The target is an antidote protein of the HigA family from Aurantiacibacter aquimixticola, the antitoxin half of a toxin-antitoxin pair. The sequence shown may be one domain of it.

Target sequence: MHPSLISHPGPWMLRTFLEPYNISVTEMAKHIGVSRQNMSALLNGRSAMSARMALSFEKAFGVKADTLLRMQVAYDLAQLKLKGEEPDVKRLECVG

The binder is an antibody Fv. H: marks its heavy chain and L: its light chain, each numbered straight along the chain.

Starting binder, the first reference: VH: QVQLVESGGGVVQPGGSLRLSCAASGFTFSSFAMHWVRQVPGKGLEWVAIIWKDGSEKYYADSVQGRFTISRDNSKKTLFLRMNSLRAEDTAVYYCAKAATGYPGLDYWGQGTLVTVSS VL: DIQMTQSPSTLSASVGDRVTITCRASQGSILGAAWYQQKPGKAPKLLIYKADSLESGVPSRFSGSGSGTEFTLTITSLQPEDFATYYCQQGVLELTFGQGTKVEIK

Backbone model:
Amino acid sequence: MHPSLISHPGPWMLRTFLEPYNISVTEMAKHIGVSRQNMSALLNGRSAMSARMALSFEKAFGVKADTLLRMQVAYDLAQLKLKGEEPDVKRLECVG
Amino acid sequence: QVQLVESGGGVVQPGGSLRLSCAASGFTFSSFAMHWVRQVPGKGLEWVAIIWKDGSEKYYADSVQGRFTISRDNSKKTLFLRMNSLRAEDTAVYYCAKAATGYPGLDYWGQGTLVTVSS
Amino acid sequence: DIQMTQSPSTLSASVGDRVTITCRASQGSILGAAWYQQKPGKAPKLLIYKADSLESGVPSRFSGSGSGTEFTLTITSLQPEDFATYYCQQGVLELTFGQGTKVEIK
Repeated sequence: MHPSLISHPGPWMLRTFLEPYNISVTEMAKHIGVSRQNMSALLNGRSAMSARMALSFEKAFGVKADTLLRMQVAYDLAQLKLKGEEPDVKRLECVG
Repeated sequence: QVQLVESGGGVVQPGGSLRLSCAASGFTFSSFAMHWVRQVPGKGLEWVAIIWKDGSEKYYADSVQGRFTISRDNSKKTLFLRMNSLRAEDTAVYYCAKAATGYPGLDYWGQGTLVTVSS
Repeated sequence: DIQMTQSPSTLSASVGDRVTITCRASQGSILGAAWYQQKPGKAPKLLIYKADSLESGVPSRFSGSGSGTEFTLTITSLQPEDFATYYCQQGVLELTFGQGTKVEIK
């Protein structure tokens, strides 16, 4: 999949699980027990999906936490490639 | 007052096709996701499909995936279900239902339209 | 997929009785469950949302409780109009309904 097509799990949760029932960021933050600012940052893709937050979404919606964390990993790797920020590191040489 | 009215039900042979419609009134149709739910006469409720308020995303029960298509026309305030490759087990009353606000639930339902698949 | 099991399947009761219907889910949900009432030949009607909140216009003799994987609907003084089938529901996109509980006149 082209890196530009890989979705951040936060906006994906917003679009997929909150929007169908018009659940507000404030309501979701109350439900999960985090600040509105923290929830907004995640749902708008400004902060990463943590394991604790992924478990909270699994408990709320039944989406697997593992799926959300894999989305975050894929997104992070894709962003480095799109921004040209890959580390300049050479493969360690084998002796012999 | 919110009103949902289904139509298009009838008798069809196995392998046949049918298109259900649901006319909505009394609320801003384009602001809500919509569902289809079916019920075999004398049996329980089975969820069929959901469509987002703008039609951008759709999800289906495994039992109908690949055979049924949910769609909507927001300018006409109408929800649709196109059913292809119909089977005897698809015989049911089909309800159109509106997504609630603030919680996962269906706050308004139509009265249903009967689909009978028989040879 | 969430699996939902209601008990009992059928319940015989008299007007004035207190009745309790239980719903168990294979996975818990902090958003809770919804409860619906359905009378013969009619569409379901939402009674309870988020496990314990009454929908507008629902009589106060109805109440919901529970969390996690177990949810309960209670009718504290059964009225003639309450003889119906009751369904619990969980899920967000893919909704799952219990198999139903028919409340009949004894």

The site joins two stretches of the target. One runs from Arg15 to Asn22, where a helix gives way to a loop; the other is the helix end at Lys59, Ala60 and Phe61, with His31 nearby. In the starting model the heavy chain covers the first stretch: H:Trp52 lies on Thr16 and Pro20, H:Glu57 pairs with Arg15, and the third heavy loop lines Tyr21. The light chain covers the second, through L:Ile30 and L:Leu31, while L:Val92 and L:Leu93 reach Phe17. Every structure and every verdict below is computed; nothing here has been measured.

What do three swaps together, isoleucine in place of H:Tyr103, tryptophan in place of L:Gly28 and methionine in place of L:Val92, do to the binder's affinity for the target? H:Tyr103 only grazes the target's Tyr21 and Ile23, and L:Gly28 grazes Lys59. L:Val92 does more, packing against Phe17, Tyr21 and Phe61 while its backbone hydrogen-bonds to Tyr21. The prediction is that affinity drops a long way, so the reference stays. The model no longer places this variant reliably, so no new contacts can be read and no single swap can be blamed.

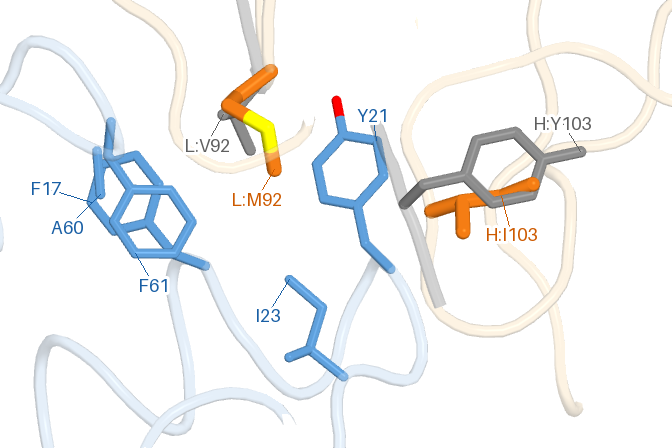
Methionine in place of L:Val92 and isoleucine in place of H:Tyr103, old side chains gray and new ones orange, near the target's Phe17, Tyr21 and Phe61 in blue. In every panel, a dashed line is a polar contact in that particular model; the discussion ignores those that don't recur across predictions.

Is the binder predicted to bind the target better with phenylalanine in place of H:Tyr103, and nothing else changed? The tyrosine makes only light contact with Tyr21 and Ile23. No, about the same, by prediction, and the reference stands. Phenylalanine keeps the same light contact, which suggests that the tyrosine's hydroxyl does little here.

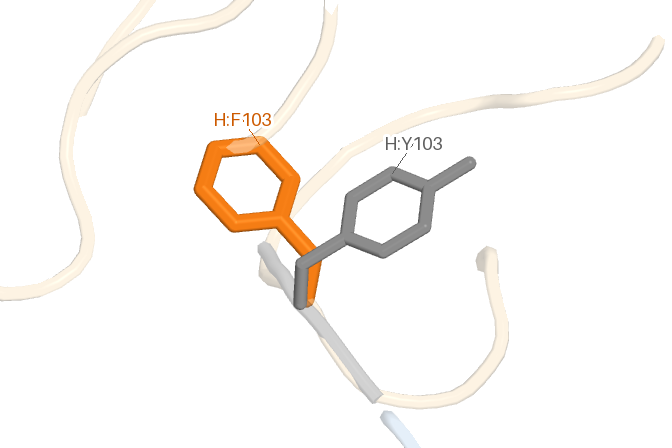
Phenylalanine in place of H:Tyr103, with no target residue close enough to be drawn.

Consider tyrosine in place of H:Ser31, asparagine in place of H:Glu57 and serine in place of L:Asp52. Does the trio raise, lower or preserve binding? H:Ser31 hydrogen-bonds to the target's Asn22 through its backbone, H:Glu57 forms a salt bridge with Arg15, and L:Asp52 has no lasting contact. It raises it, the model predicts, and all three swaps carry forward. The contacts don't explain the gain: H:Tyr31 keeps the backbone bond, H:Asn57 merely brushes Arg15, and L:Ser52 touches nothing steadily. Which swap helps is unresolved.

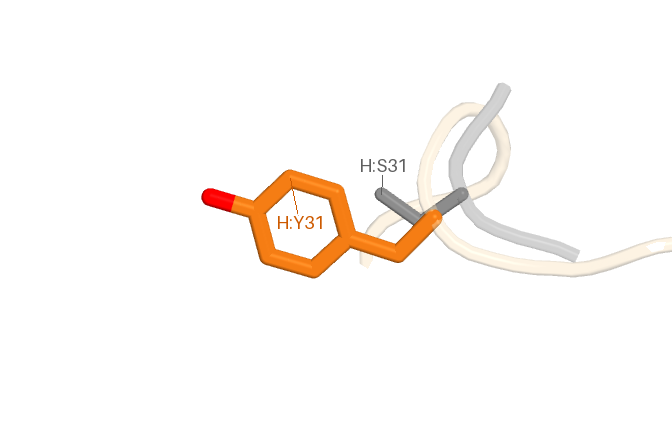
Tyrosine in place of H:Ser31, with no target residue close enough to be drawn.

Would alanine in place of H:Phe32, arginine in place of H:Gly102 and proline in place of L:Leu93 tend to improve or spoil binding? H:Phe32 lightly touches Asn22, H:Gly102 shares a backbone-to-backbone hydrogen bond with Tyr21, and L:Leu93 packs on Thr16. Together they are predicted to spoil it badly, and the reference is kept. No dependable pose survives to show why. A bulky, charged arginine where glycine sat is one plausible cause, but the swaps can't be separated.

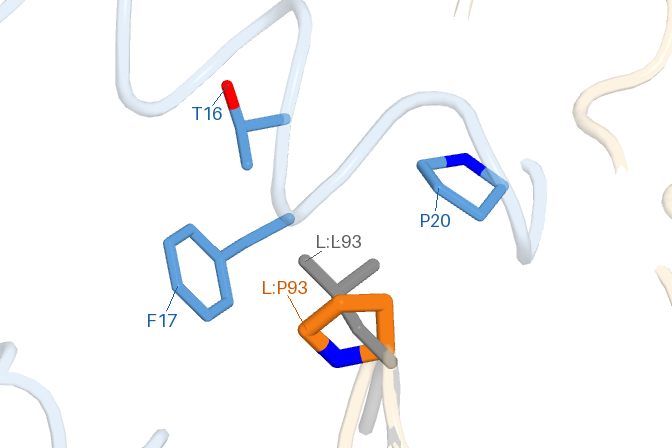
Proline in place of L:Leu93, laid onto the earlier design's pose, near the target's Thr16, Phe17 and Pro20.

Keep, cut, or indifferent: isoleucine in place of L:Gln27 with histidine in place of L:Ser29? The glutamine skims the target's Gly62, and the serine hydrogen-bonds to the backbone of Ala60. Indifferent; predicted binding is flat, and neither swap is adopted. L:His29 packs on Phe61 and Gly62 and bonds to the Gly62 backbone, but L:Ile30 loses its packing on Ala60 and L:Val92 its packing on Phe17. Gains and losses may simply cancel.

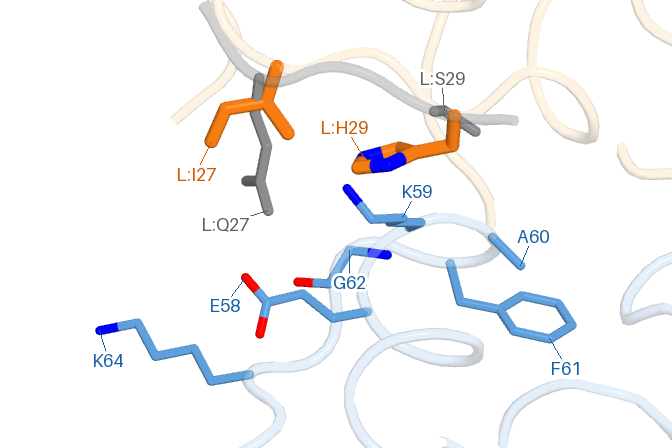
Histidine in place of L:Ser29 and isoleucine in place of L:Gln27, near the target's Ala60, Phe61 and Gly62.

What does serine in place of H:Gly102 do to the binder's affinity? The glycine's backbone hydrogen-bonds with the backbone of Tyr21. Affinity is predicted to fall, so the glycine remains. The backbone bond persists and the serine even gains a hydrogen bond to the target's Glu27, so the contacts don't account for the loss. An added polar bond is no guarantee of tighter predicted binding.

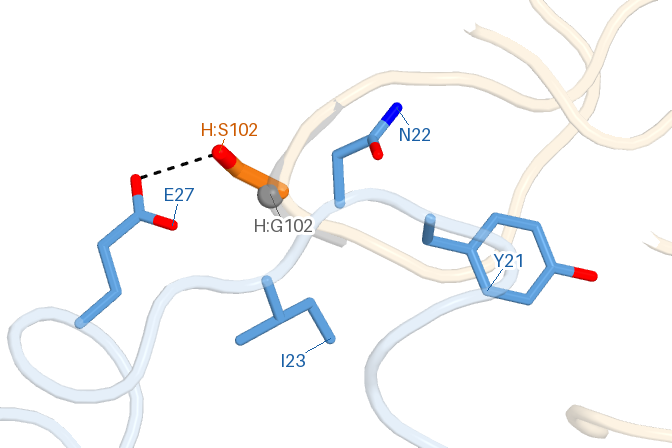
Serine in place of H:Gly102, near the target's Tyr21 and Glu27.

Is stronger binding predicted with proline in place of H:Gly105 and isoleucine in place of L:Leu31? The glycine sits at the edge of Tyr21; the leucine packs on His31, Ala60 and Phe61. No, far weaker, according to the prediction, and the reference is unchanged. The model loses its grip on the pose. Isoleucine is as greasy as leucine and much the same size, so hydrophobicity alone doesn't explain the result, and the pair leaves the cause open.

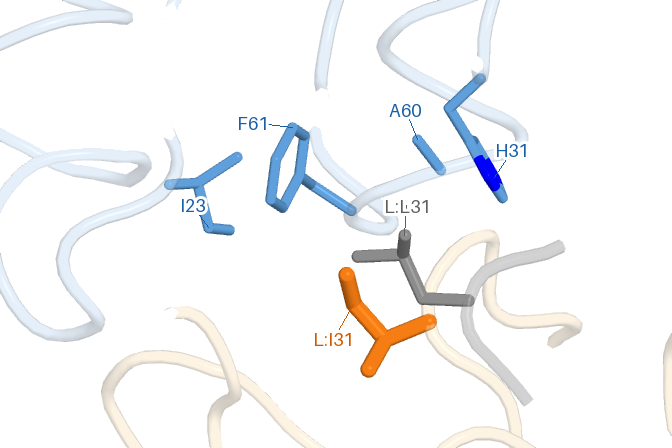
Isoleucine in place of L:Leu31, laid onto the earlier design's pose, near the target's His31, Ala60 and Phe61.

Consider histidine in place of H:Gly105, on its own. Does it raise, lower or preserve binding? The glycine has only slight contact with Tyr21. It lowers it, the model expects, and the glycine stays. The histidine touches Tyr21 just as slightly, so its extra bulk seems to bring no contact in return.

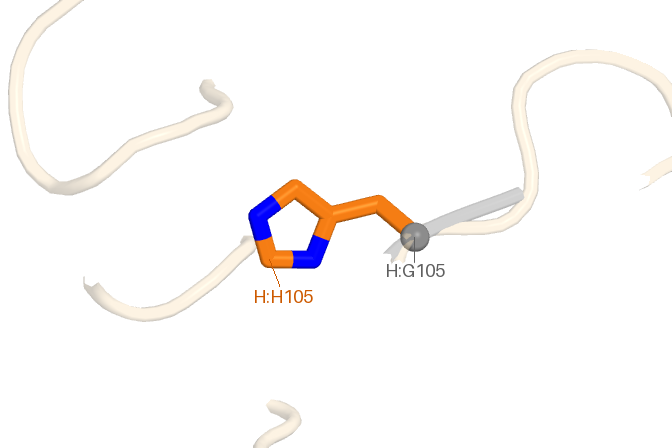
Histidine in place of H:Gly105, with no target residue close enough to be drawn.

Does aspartate in place of L:Ile30 tend to improve or spoil binding? The isoleucine packs on the target's His31, Lys59 and Ala60, and its backbone pairs with that of Lys59. It is predicted to improve it, and the aspartate joins the reference. The backbone pairing holds, and the new side chain forms a salt bridge with Lys59. Opposite charges meeting probably outweigh the lost greasy packing; since this swap is alone, the gain is its own.

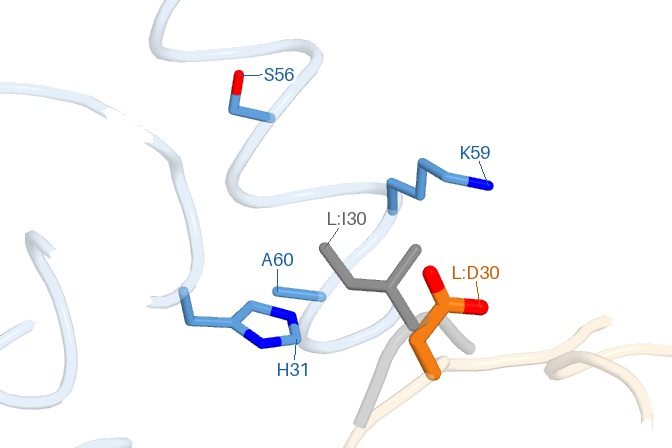
Aspartate in place of L:Ile30, near the target's Lys59, His31 and Ala60.

Keep, cut, or indifferent: serine in place of H:Thr101 with serine in place of L:Ala33? The threonine glances against Tyr21 and Asn22, and the alanine has no steady contact. Keep; binding is predicted to improve, and both serines carry forward. H:Ser101 now hydrogen-bonds to Asn22, H:Trp52 also packs on Glu19, and H:Pro104 reaches Ile23. The new polar bond may contribute, but the two swaps were never tested apart.

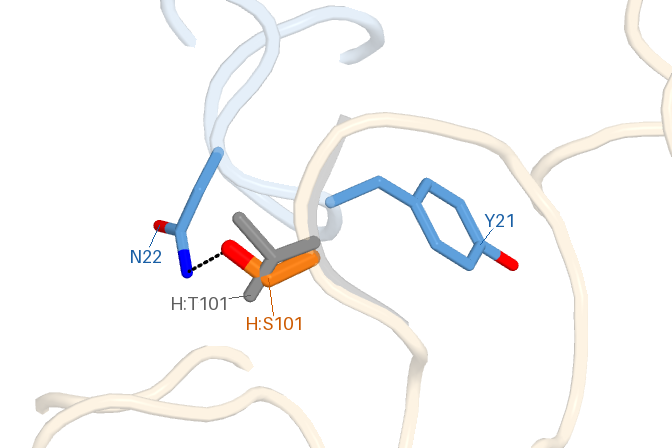
Serine in place of H:Thr101, near the target's Tyr21 and Asn22.

What does lysine in place of H:Ser101 do to affinity? This is the serine just adopted, with its hydrogen bond to Asn22. Nothing meaningful; affinity is predicted to hold steady, and the serine stays. The lysine only skims Tyr21 and Asn22, and several neighboring contacts go too, including the H:Lys53 bond to Asn22. The serine's bond therefore looks dispensable in the model.

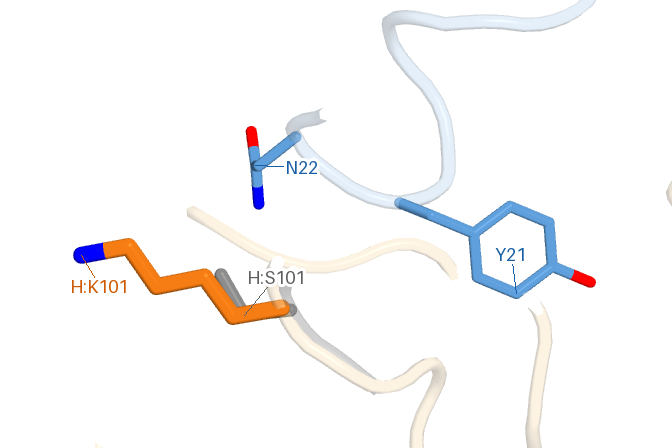
Lysine in place of H:Ser101, near the target's Tyr21 and Asn22.

Does the model expect tighter binding with histidine in place of H:Lys53 and leucine in place of L:Ser29? The lysine packs on Glu19 and hydrogen-bonds to Asn22; the serine packs on Phe61. No, much weaker, by prediction, and both residues are retained. L:Leu29 still packs on Phe61, but H:His53 barely meets Glu19 and the bond to Asn22 is gone. Lysine's firm positive charge probably suits Glu19 better than histidine, though the leucine may share the blame.

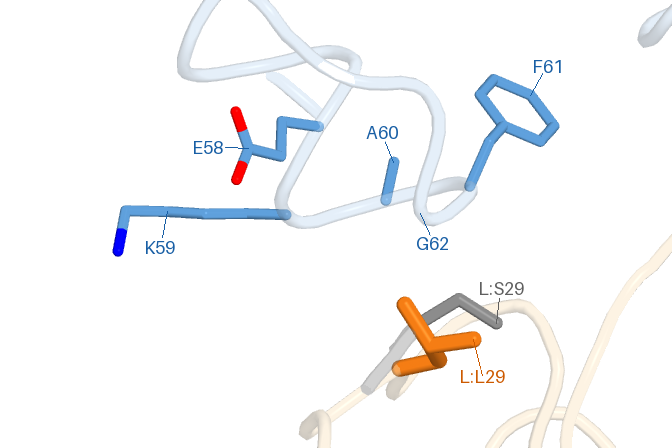
Leucine in place of L:Ser29, near the target's Phe61, Ala60 and Gly62.

Consider asparagine in place of H:Ala33, glycine in place of H:Lys53 and arginine in place of H:Asn57. Do they raise, lower or preserve binding? The alanine packs on Pro20, the lysine serves Glu19 and Asn22, and the asparagine grazes Arg15. They lower it sharply, the model predicts, and the reference holds. No trustworthy pose remains. Arginine near the target's Arg15 would set like charges together, one possible cause among three.

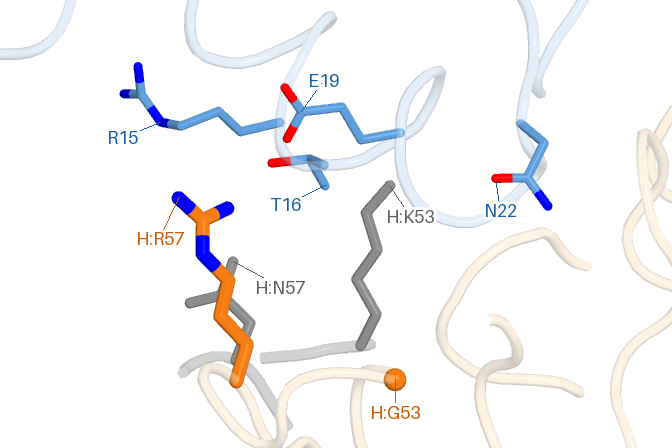
Arginine in place of H:Asn57 and glycine in place of H:Lys53, near the target's Arg15, Glu19 and Asn22.

Does glutamate in place of H:Trp52 tend to improve or spoil binding? The tryptophan packs on Thr16, Glu19 and Pro20, and its side chain hydrogen-bonds to the backbone of Arg15. It is predicted to spoil it severely, so the tryptophan stays. Of those contacts, only the packing on Pro20 survives. A smaller, charged side chain likely can't replace the broad aromatic surface, and with a single swap the loss belongs to this position.

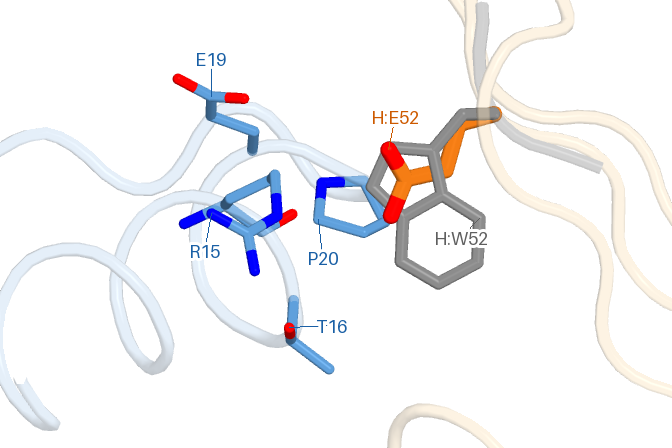
Glutamate in place of H:Trp52, near the target's Arg15, Thr16, Glu19 and Pro20.

Keep, cut, or indifferent: asparagine in place of H:Tyr59? The tyrosine just reaches Thr16. Indifferent; predicted binding is flat, and the tyrosine is retained. The asparagine has no steady contact with the target, which fits a residue that contributed little to begin with.

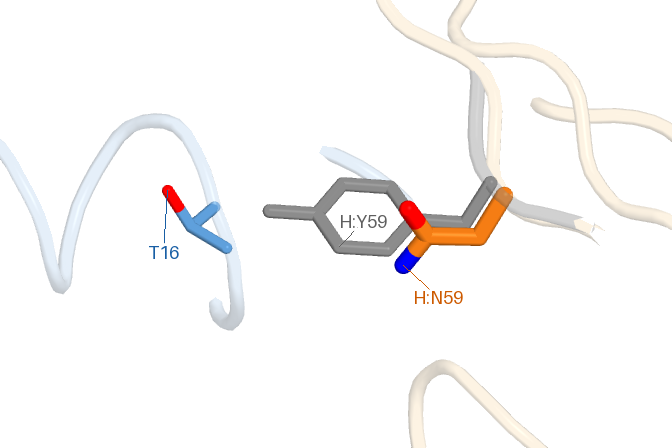
Asparagine in place of H:Tyr59, near the target's Thr16.

What do isoleucine in place of H:Gly102 and glutamate in place of L:Asp30 do to affinity? The glycine has its backbone bond to Tyr21; the aspartate holds Lys59 by salt bridge, packing and backbone. Affinity is predicted to fall, and neither swap is taken up. H:Ile102 keeps the backbone bond and packs on Glu27, while L:Glu30 bonds to His31 and loses the salt bridge. The same charge on a longer side chain may not sit as well against Lys59, but the loss can't be assigned to either swap.

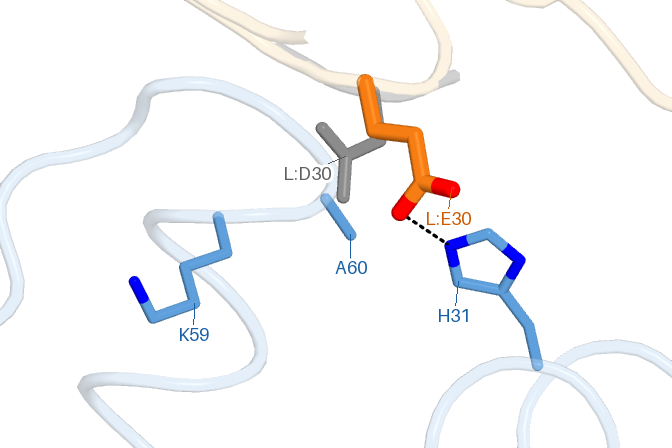
Glutamate in place of L:Asp30, near the target's His31, Lys59 and Ala60.

Is the binder predicted to bind more tightly with aspartate in place of H:Pro104, threonine in place of L:Ser29 and isoleucine in place of L:Asp30? The proline packs on Tyr21 and Ile23, the serine on Phe61, and the aspartate pairs with Lys59. No, far less tightly, the model says, and the reference remains. The pose can't be trusted. Isoleucine at L:30 is what the starting binder carried, so it seems unlikely to cause the whole collapse alone.

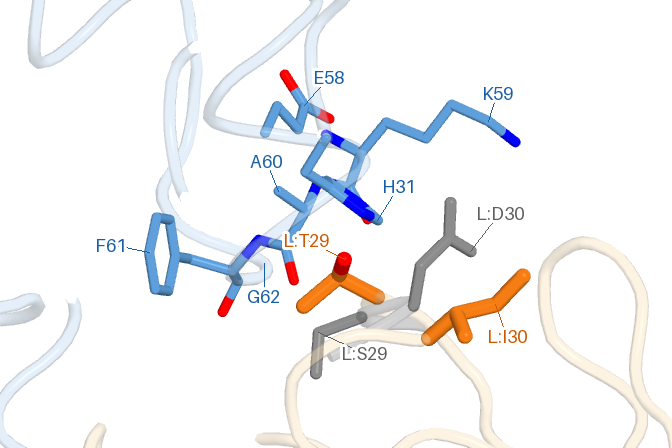
Threonine in place of L:Ser29 and isoleucine in place of L:Asp30, laid onto the earlier design's pose, near the target's Lys59, Ala60 and Phe61.

Consider proline in place of L:Ser29 and asparagine in place of L:Leu31. Do they raise, lower or preserve binding? The serine packs on Phe61; the leucine packs on His31, Ala60 and Phe61 and pairs with the Ala60 backbone. They lower it greatly, by prediction, and are dropped. L:Pro29 still meets Phe61, but L:Asn31 scarcely touches Ala60. Putting a polar side chain where a greasy one packed is a likely factor, though the proline isn't cleared.

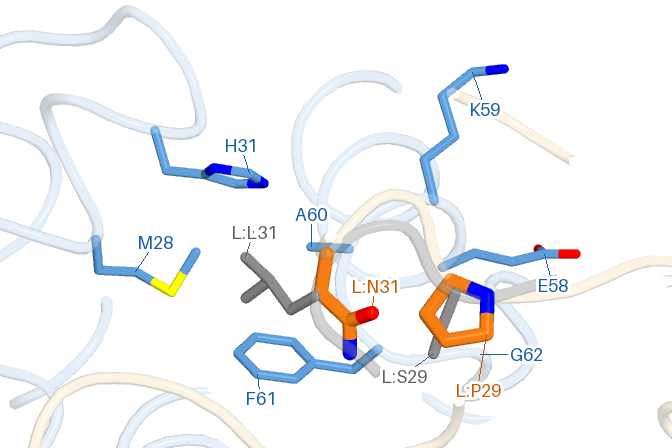
Proline in place of L:Ser29 and asparagine in place of L:Leu31, near the target's His31, Ala60 and Phe61.

The overall best is therefore the reference left by the paired serine swaps. It carries tyrosine at H:31, asparagine at H:57, serine at H:101, aspartate at L:30, serine at L:33 and serine at L:52. It is predicted to bind far more strongly than the start, with moderate confidence in the modelled interface.

Final binder: VH: QVQLVESGGGVVQPGGSLRLSCAASGFTFSYFAMHWVRQVPGKGLEWVAIIWKDGSNKYYADSVQGRFTISRDNSKKTLFLRMNSLRAEDTAVYYCAKAASGYPGLDYWGQGTLVTVSS VL: DIQMTQSPSTLSASVGDRVTITCRASQGSDLGSAWYQQKPGKAPKLLIYKASSLESGVPSRFSGSGSGTEFTLTITSLQPEDFATYYCQQGVLELTFGQGTKVEIK

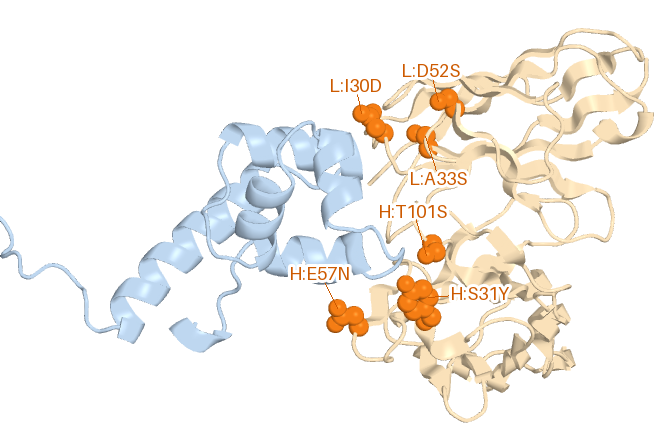
The whole final complex, target in pale blue and binder in pale orange, with the side chains that differ from the start as orange spheres.

What does this target want from a binder? The predictions favor a broad aromatic at H:52, lying across Thr16, Glu19 and Pro20; glutamate there is costly by itself. They favor a short acid at L:30 to meet Lys59, the clearest single gain. Glycine looks best at H:102 and H:105, since serine at the first and histidine at the second each lower predicted binding alone.

Other advice is softer, because the swaps came in groups. Keeping lysine at H:53, near Glu19 and Asn22, and leucine at L:31, against Ala60 and Phe61, looks prudent: every variant that changes either one is predicted to fare far worse. The same caution covers the small hydrophobic residues that pack on the target at H:33, H:104, L:92 and L:93. At L:29, histidine is tolerated alongside another swap, while leucine, threonine and proline appear only in variants that fail badly in the model.

There is freedom at H:59, at H:103 for phenylalanine, and at H:101, where serine and lysine come out alike. Above all, avoid judging a swap by its hydrogen bonds alone: in these models, some gains bring no new contact, and some new contacts bring no gain.